# Nanobody edits at the surface of a bacterial thioesterase domain

A proline, set in a short loop between a helix and a strand, marks the site that this nanobody covers on its target, a bacterial thioesterase domain-containing protein. All structures and outcomes here are model predictions, untested by experiment.

Target sequence: MNENQAKDAFQQALSSYSQDFGTFFLARLLALEVEYDDHTCRVTMPVKDFEFNPQGSLHGGVIATVLDISMGHLINRHVGPGATLDMNVQYLKPARSGQVVATATFIRQGRQICFVRSEMKDADGALIASATSTWKVL

Starting nanobody: ELQLVESGGGLVQAGGSLTVSCAASGFTFSDHSMGWSRQAPGKERELVAYITPAGKARYEDTVKGRFTISRDNAKNTLYLQMNSLKPEDTAMYYCARIEGGFGVKFYWGQGTQVTVSG

Predicted starting complex, target first:
Amino acid sequence: MNENQAKDAFQQALSSYSQDFGTFFLARLLALEVEYDDHTCRVTMPVKDFEFNPQGSLHGGVIATVLDISMGHLINRHVGPGATLDMNVQYLKPARSGQVVATATFIRQGRQICFVRSEMKDADGALIASATSTWKVL
Amino acid sequence: ELQLVESGGGLVQAGGSLTVSCAASGFTFSDHSMGWSRQAPGKERELVAYITPAGKARYEDTVKGRFTISRDNAKNTLYLQMNSLKPEDTAMYYCARIEGGFGVKFYWGQGTQVTVSG
């Protein structure tokens, strides 16, 4: 593991975080960038070796974290307060370098229940992982 | 530290109009859903309207068409324009920051009294 890169990421997170959407410590530690349009939330994460599982690719838990963040930010932006009821993740391809982008969209917006998806792709557009999730909303 | 300060309450005749406002500080206002709740004497507090970060408003059926919620993200200010006021709208009106998660969480201001006579 590149220890200087891990130290730099930790120091950047400590100096810049605020416990709020887009800026909370975990988002800063992972160097997440969040972008919105009318129908999507895109979360970009640089791939760093301190994010790896012991086999040397992005940890499945880190992938799931970024997918969940993308869907939660989508809900917060467009619908309002909500909570995850479930999330199902399929892992399709390892990621070892560059960056990944999770793009969250609505499957269906109900009055009390939203169904959302997020797809994580690498820089070449290859699908790394896919999630669906059910959210209770206000 | 989070602060929500309501103002603009008062006494108004039935059929009249009133705007209440809420000055917010201590958090990134534009990232949060904001709302208005009210509590009449002897009643539970009820959420009457909220507005998302994207600017989408939702209303309780009893106030829909009469009340308009809005936000000014540049001034960190939340508004509730109340038209066609009725005596049953008499209540303490509270500004709220609304958080999701497991169970909705509310952060309240001190409230401003609205009294509708006649």

Numbering is sequential along each chain rather than by an antibody scheme, and edits always concern the binder. At the outset, CDR1 meets target D20, N76 and the proline, P81. CDR2 lies against the end of the target helix, R77 to V79, while CDR3 reaches the strand beginning at target G82.

(1) The first design carries G101K+V104M in CDR3, where G101 shares a backbone hydrogen bond with target G82 and V104 rests on target L138. Its predicted affinity trails far behind that of the starting design. The model cannot place the variant reliably. Longer side chains may crowd the strand, though neither edit can be blamed individually.

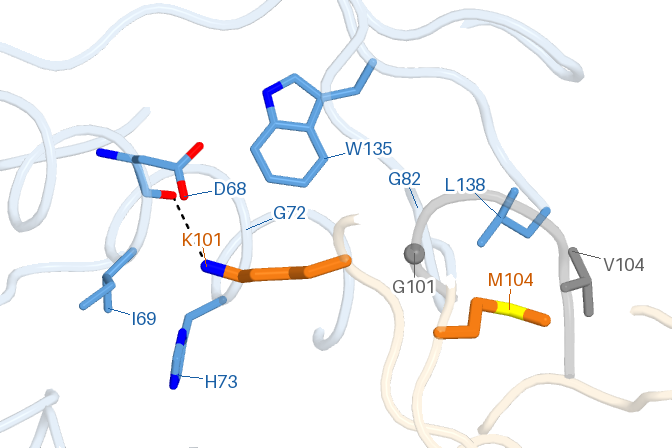
G101K+V104M near target G82 and L138, with old side chains gray, new ones orange and target residues blue. Only one of the repeated predictions is pictured each time, with dashes for its possible hydrogen bonds; the discussion ignores those that don't recur across predictions.

(2) T52A trims a CDR2 threonine that lies against target V79. By the model's reckoning, this variant is a far stronger binder than the start, and the edit is kept. A52 still touches V79, binder Y50 trades its hydrogen bond to the V79 backbone for contact with target P81, and binder R58 gains a hydrogen bond to the backbone of target R111. In this background, the smaller side chain may let CDR2 settle more favorably.

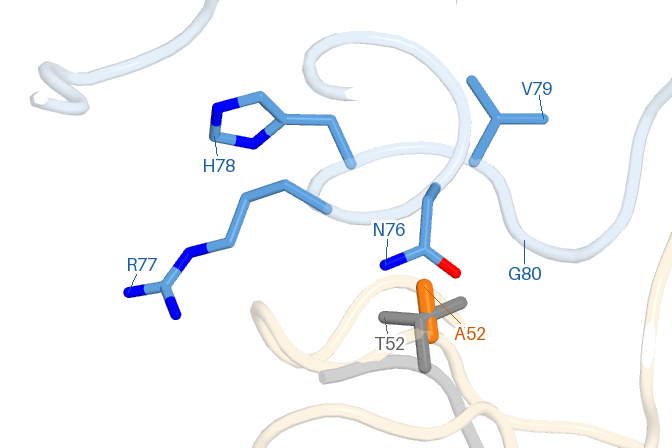
T52A beside target N76 to G80.

(3) A52D+A54E replaces two alanines: A52 touches target V79, while A54 contacts target R77 and H78 and bonds to R77 backbone to backbone. According to the prediction, the variant binds far worse than the best design so far. No dependable pose emerges. Despite the nearby arginine, these close positions may lack the room and water that carboxylates need.

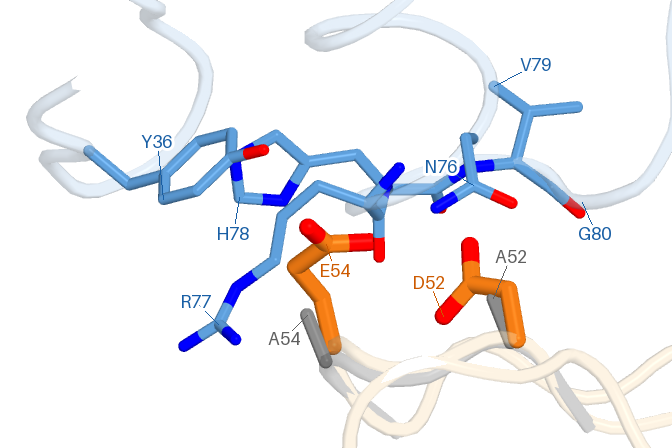
A52D+A54E laid onto the earlier design's pose, near target R77, H78 and V79.

(4) Y50M+R58W alters the CDR2 tyrosine resting on target P81 and L138 and the arginine bonded to the backbone of target R111. Per the model, the pair sharply lowers affinity relative to the best design so far. M50 keeps both contacts, but W58 finds no lasting partner. Losing the ring at 50, the polar contact at 58, or both could be responsible.

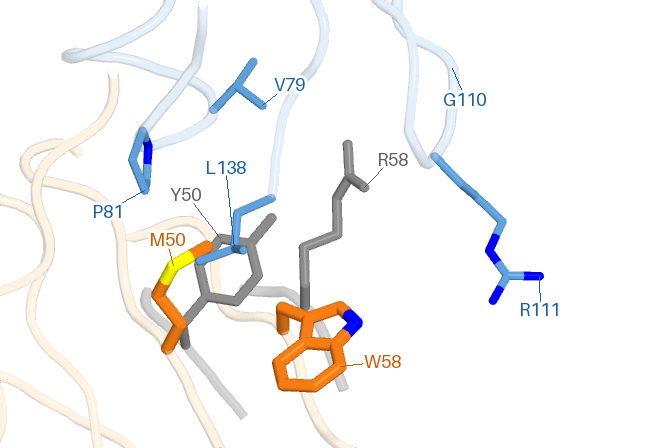
Y50M+R58W with target P81, R111 and L138.

(5) S33D+F102W changes a CDR1 serine touching target P81 and a CDR3 phenylalanine lying on target A83 and L85. Predicted association is strongly disfavored relative to the best design so far. The pose is uncertain, so contacts offer no explanation, although a charge against the nonpolar proline could be costly.

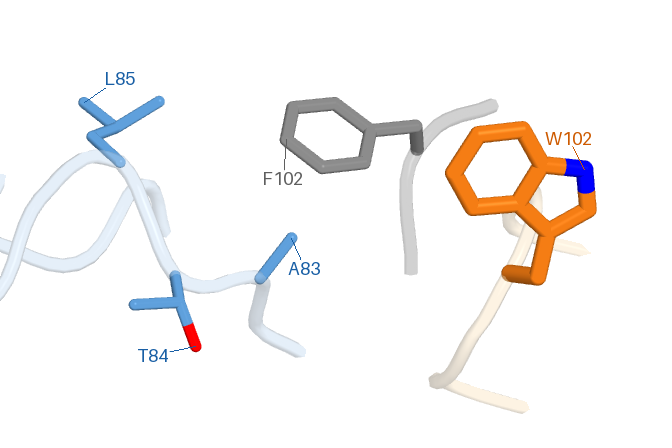
F102W laid onto the earlier design's pose, beside target A83, T84 and L85.

(6) S33N+F102L edits the same serine on target P81 and phenylalanine on target A83 and L85. This variant is computed to bind more tightly than the best design so far, and both edits are carried forward. N33 hydrogen-bonds to target N76 and lies against G80 and P81, while L102 retains only A83. The amide's longer reach plausibly helps, but its effect is not isolated.

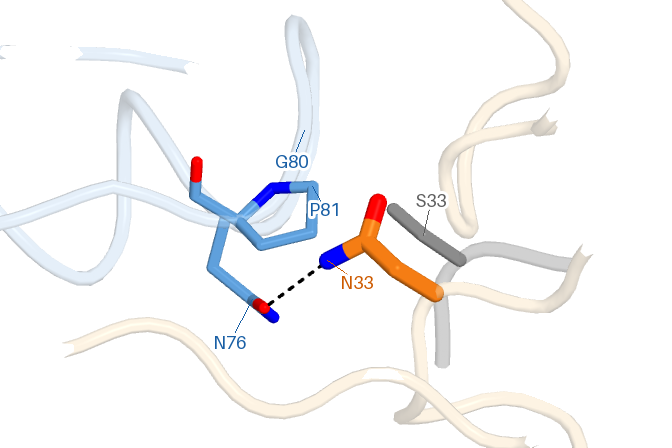
S33N with target N76, G80 and P81.

(7) R58E reverses the charge of a CDR2 residue that touches target R111 and bonds to its backbone, bringing two positive groups close. The predicted affinity roughly equals that of the best design so far, so R58 stays. E58 forms a salt bridge with R111 and binder A52 gains contact with target H78, but binder Y50 loses a hydrogen bond to the backbone of target L138. Gains and losses may cancel.

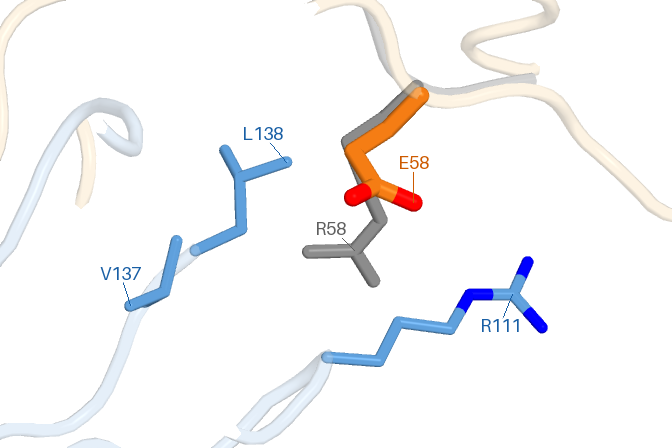
R58E near target R111, V137 and L138.

(8) L102W enlarges the CDR3 residue touching target A83. By the model's reckoning, the variant is about as good a binder as the best design so far, and leucine remains. W102 lies on target L85 instead, suggesting that this strand offers alternative nonpolar contacts of similar value.

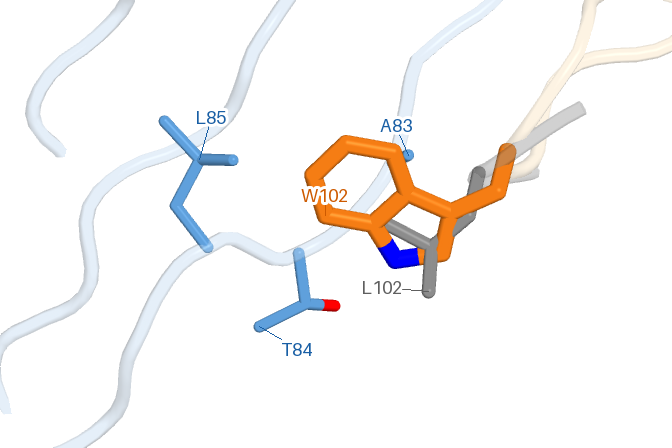
L102W beside target A83, T84 and L85.

(9) N33G+Y50N removes the amide that bonds to target N76 and touches G80 and P81, along with the tyrosine that spans target P81 and L138 and bonds to the latter's backbone. The variant is predicted to bind far worse than the best design so far. It has no trustworthy pose, perhaps because two supports around the proline disappear together.

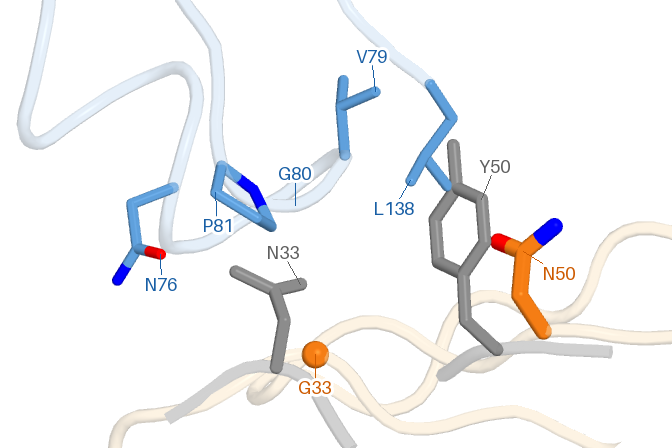
N33G+Y50N around target N76, P81 and L138.

(10) T28D+G100R puts charges where CDR1's T28 grazes target D20 and CDR3's G100 brushes target P81 and G82. Per the model, affinity falls far below that of the best design so far. The complex cannot be modelled with confidence. D28 might repel target D20, or R100 might distort its loop or repel nearby target K136.

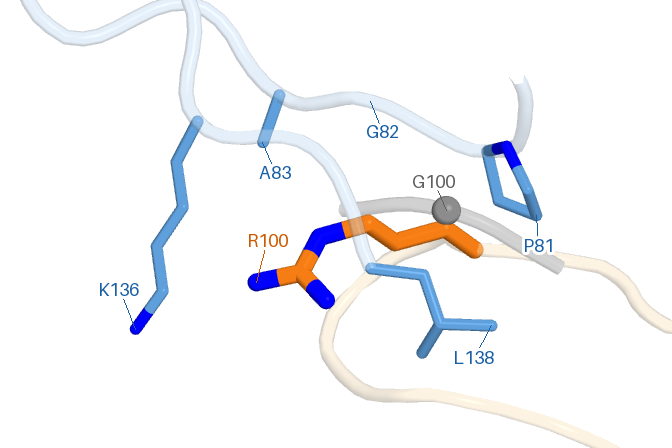
G100R near target P81, G82 and K136.

(11) A57T changes a CDR2 alanine that has no persistent contact with the target. Predicted association is on par with the best design so far, and the edit is not retained. T57 likewise finds no partner, which probably explains the indifference.

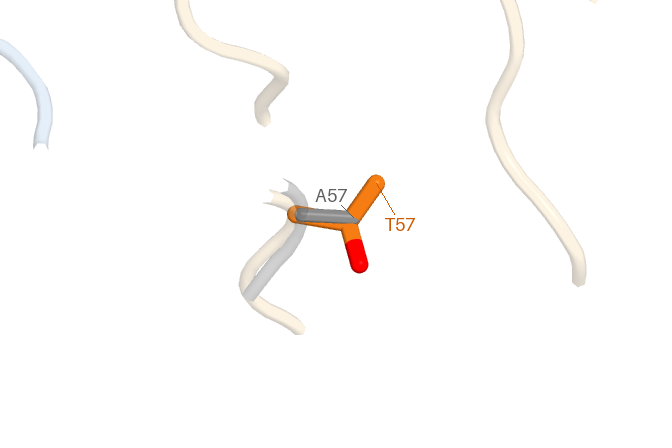
A57T, with no target residue close enough to be drawn.

(12) Y50F removes the hydroxyl from the tyrosine that rests on target P81 and L138 and bonds to the L138 backbone. The variant is expected to bind about as tightly as the best design so far, which keeps Y50. F50 loses the hydrogen bond yet preserves both nonpolar contacts, so the ring seems to matter more than its hydroxyl.

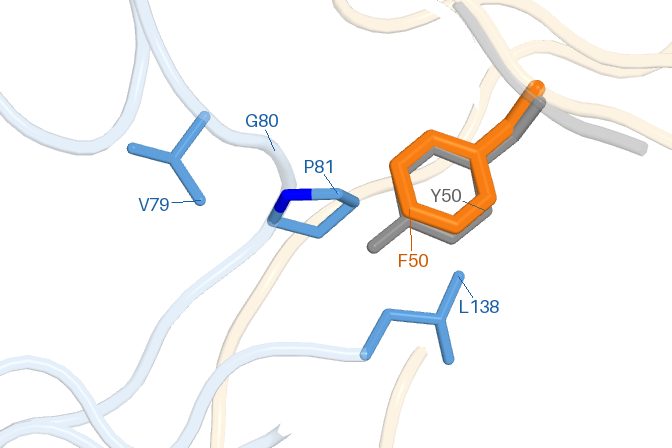
Y50F with target V79, G80, P81 and L138.

(13) T28V+N33D alters CDR1, where T28 skims target D20 and N33 engages target N76, G80 and P81. The computed affinity falls well short of that of the best design so far. No reliable pose results. Both designs containing D33 fare badly, hinting that a carboxylate is unwelcome here, although each includes a second edit.

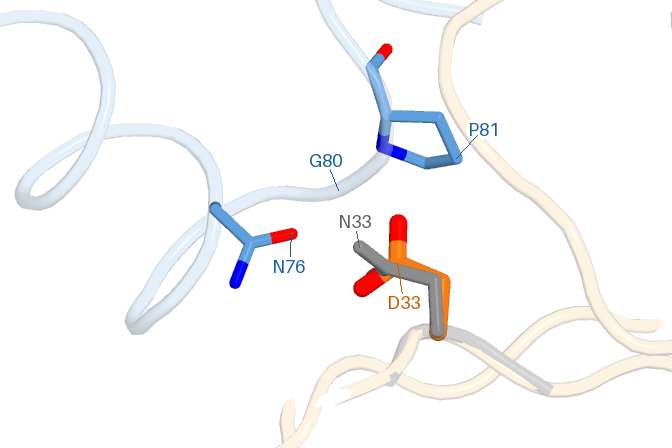
N33D laid onto the earlier design's pose, by target N76, G80 and P81.

(14) E99D+G103E changes two CDR3 residues: E99 has only a glancing contact with target P81, and G103 has no stable contact. By the model's reckoning, this is a stronger binder than the best design so far, and both edits are adopted. Contacts do not explain the gain, since D99 remains marginal and E103 unengaged. An effect on loop shape or overall charge is possible.

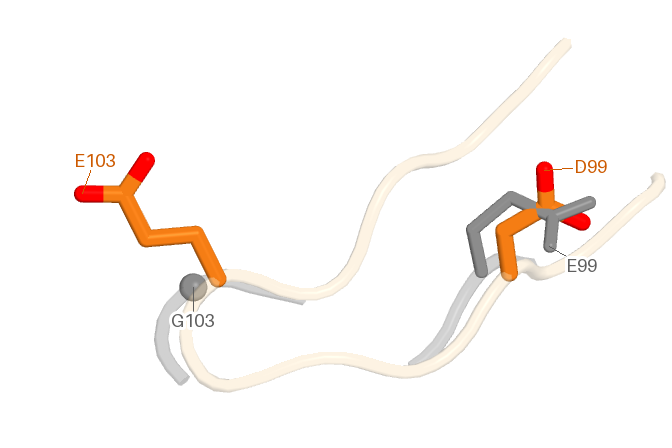
E99D+G103E, with no target residue near enough to be drawn.

(15) A52T+L102F restores two starting residues, where A52 touches target H78 and V79 and L102 touches target A83. According to the prediction, the variant binds much like the best design so far, which stands. T52 keeps V79 and bonds to the backbone of target R77, while F102 only grazes A83. Binder Y50 moves its hydrogen bond from target L138 to V79 and meets G80, and binder P53 and A54 each lose a helix contact. Alanine's earlier advantage may therefore depend on the surrounding sequence, or F102 may offset its loss.

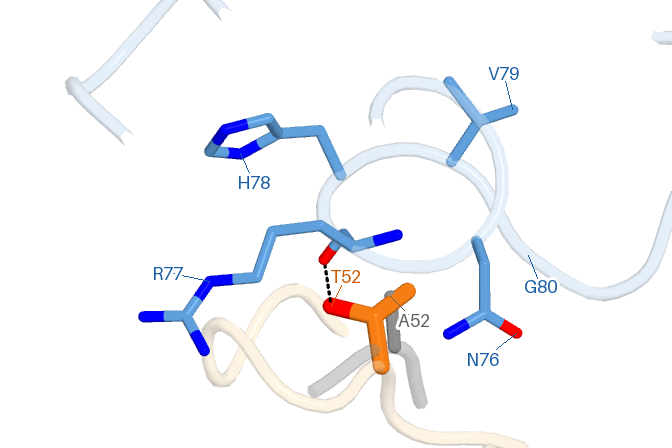
A52T beside target N76 to G80.

(16) H32N+G101L replaces the CDR1 histidine that touches and hydrogen-bonds to target D20, and the CDR3 glycine paired with the backbone of target G82. Per the model, these edits greatly lower affinity relative to the best design so far. N32 scarcely reaches D20. L101 keeps the backbone bond and adds one to target T84, but binder N33 loses its bond to the target N76 backbone and binder L102 leaves target A83. Either the weakened D20 contact or a displaced CDR3 could account for the drop.

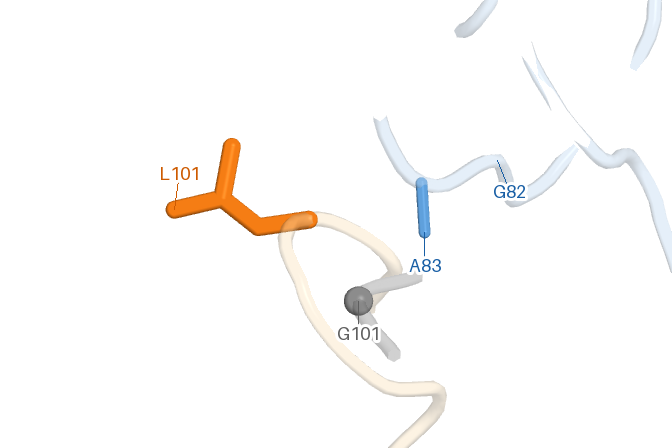
G101L next to target G82 and A83.

The best design overall is design 14, carrying S33N+T52A+E99D+F102L+G103E. It has a confidently modelled interface and is predicted to bind far better than the start.

Final sequence: ELQLVESGGGLVQAGGSLTVSCAASGFTFSDHNMGWSRQAPGKERELVAYIAPAGKARYEDTVKGRFTISRDNAKNTLYLQMNSLKPEDTAMYYCARIDGGLEVKFYWGQGTQVTVSG

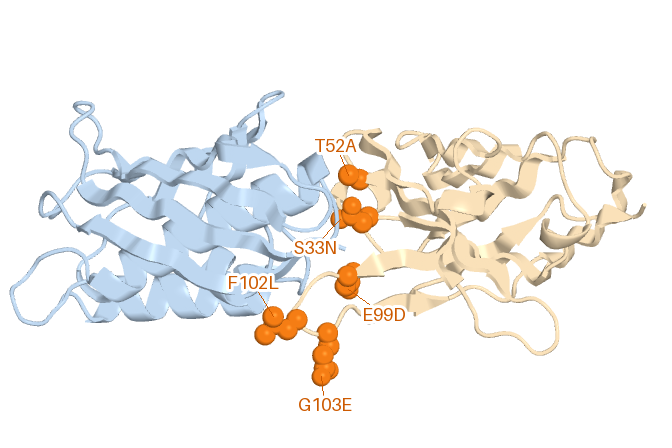
The final complex, with the target pale blue, the binder pale orange and side chains that differ from the start as orange spheres.

The predictions favor a binder that surrounds target P81 with uncharged side chains: asparagine at 33, which also bonds to target N76, isoleucine at 98, and an aromatic ring at 50, which joins binder L47 on target L138. Small residues at 52 and 54 suit the end of the helix. Around this core, binder H32 bonds to target D20, binder G101 pairs with target G82, and binder R58 and D61 engage target R111. Position 58 also accepts glutamate, and 102 tolerates several hydrophobic side chains.

The predictions disfavor acids at 33, 52 and 54, bulky replacements for glycines 100 and 101, and loss of H32 or the ring at 50. Each of these cautions comes from paired edits, so the cost of any one alone remains uncertain.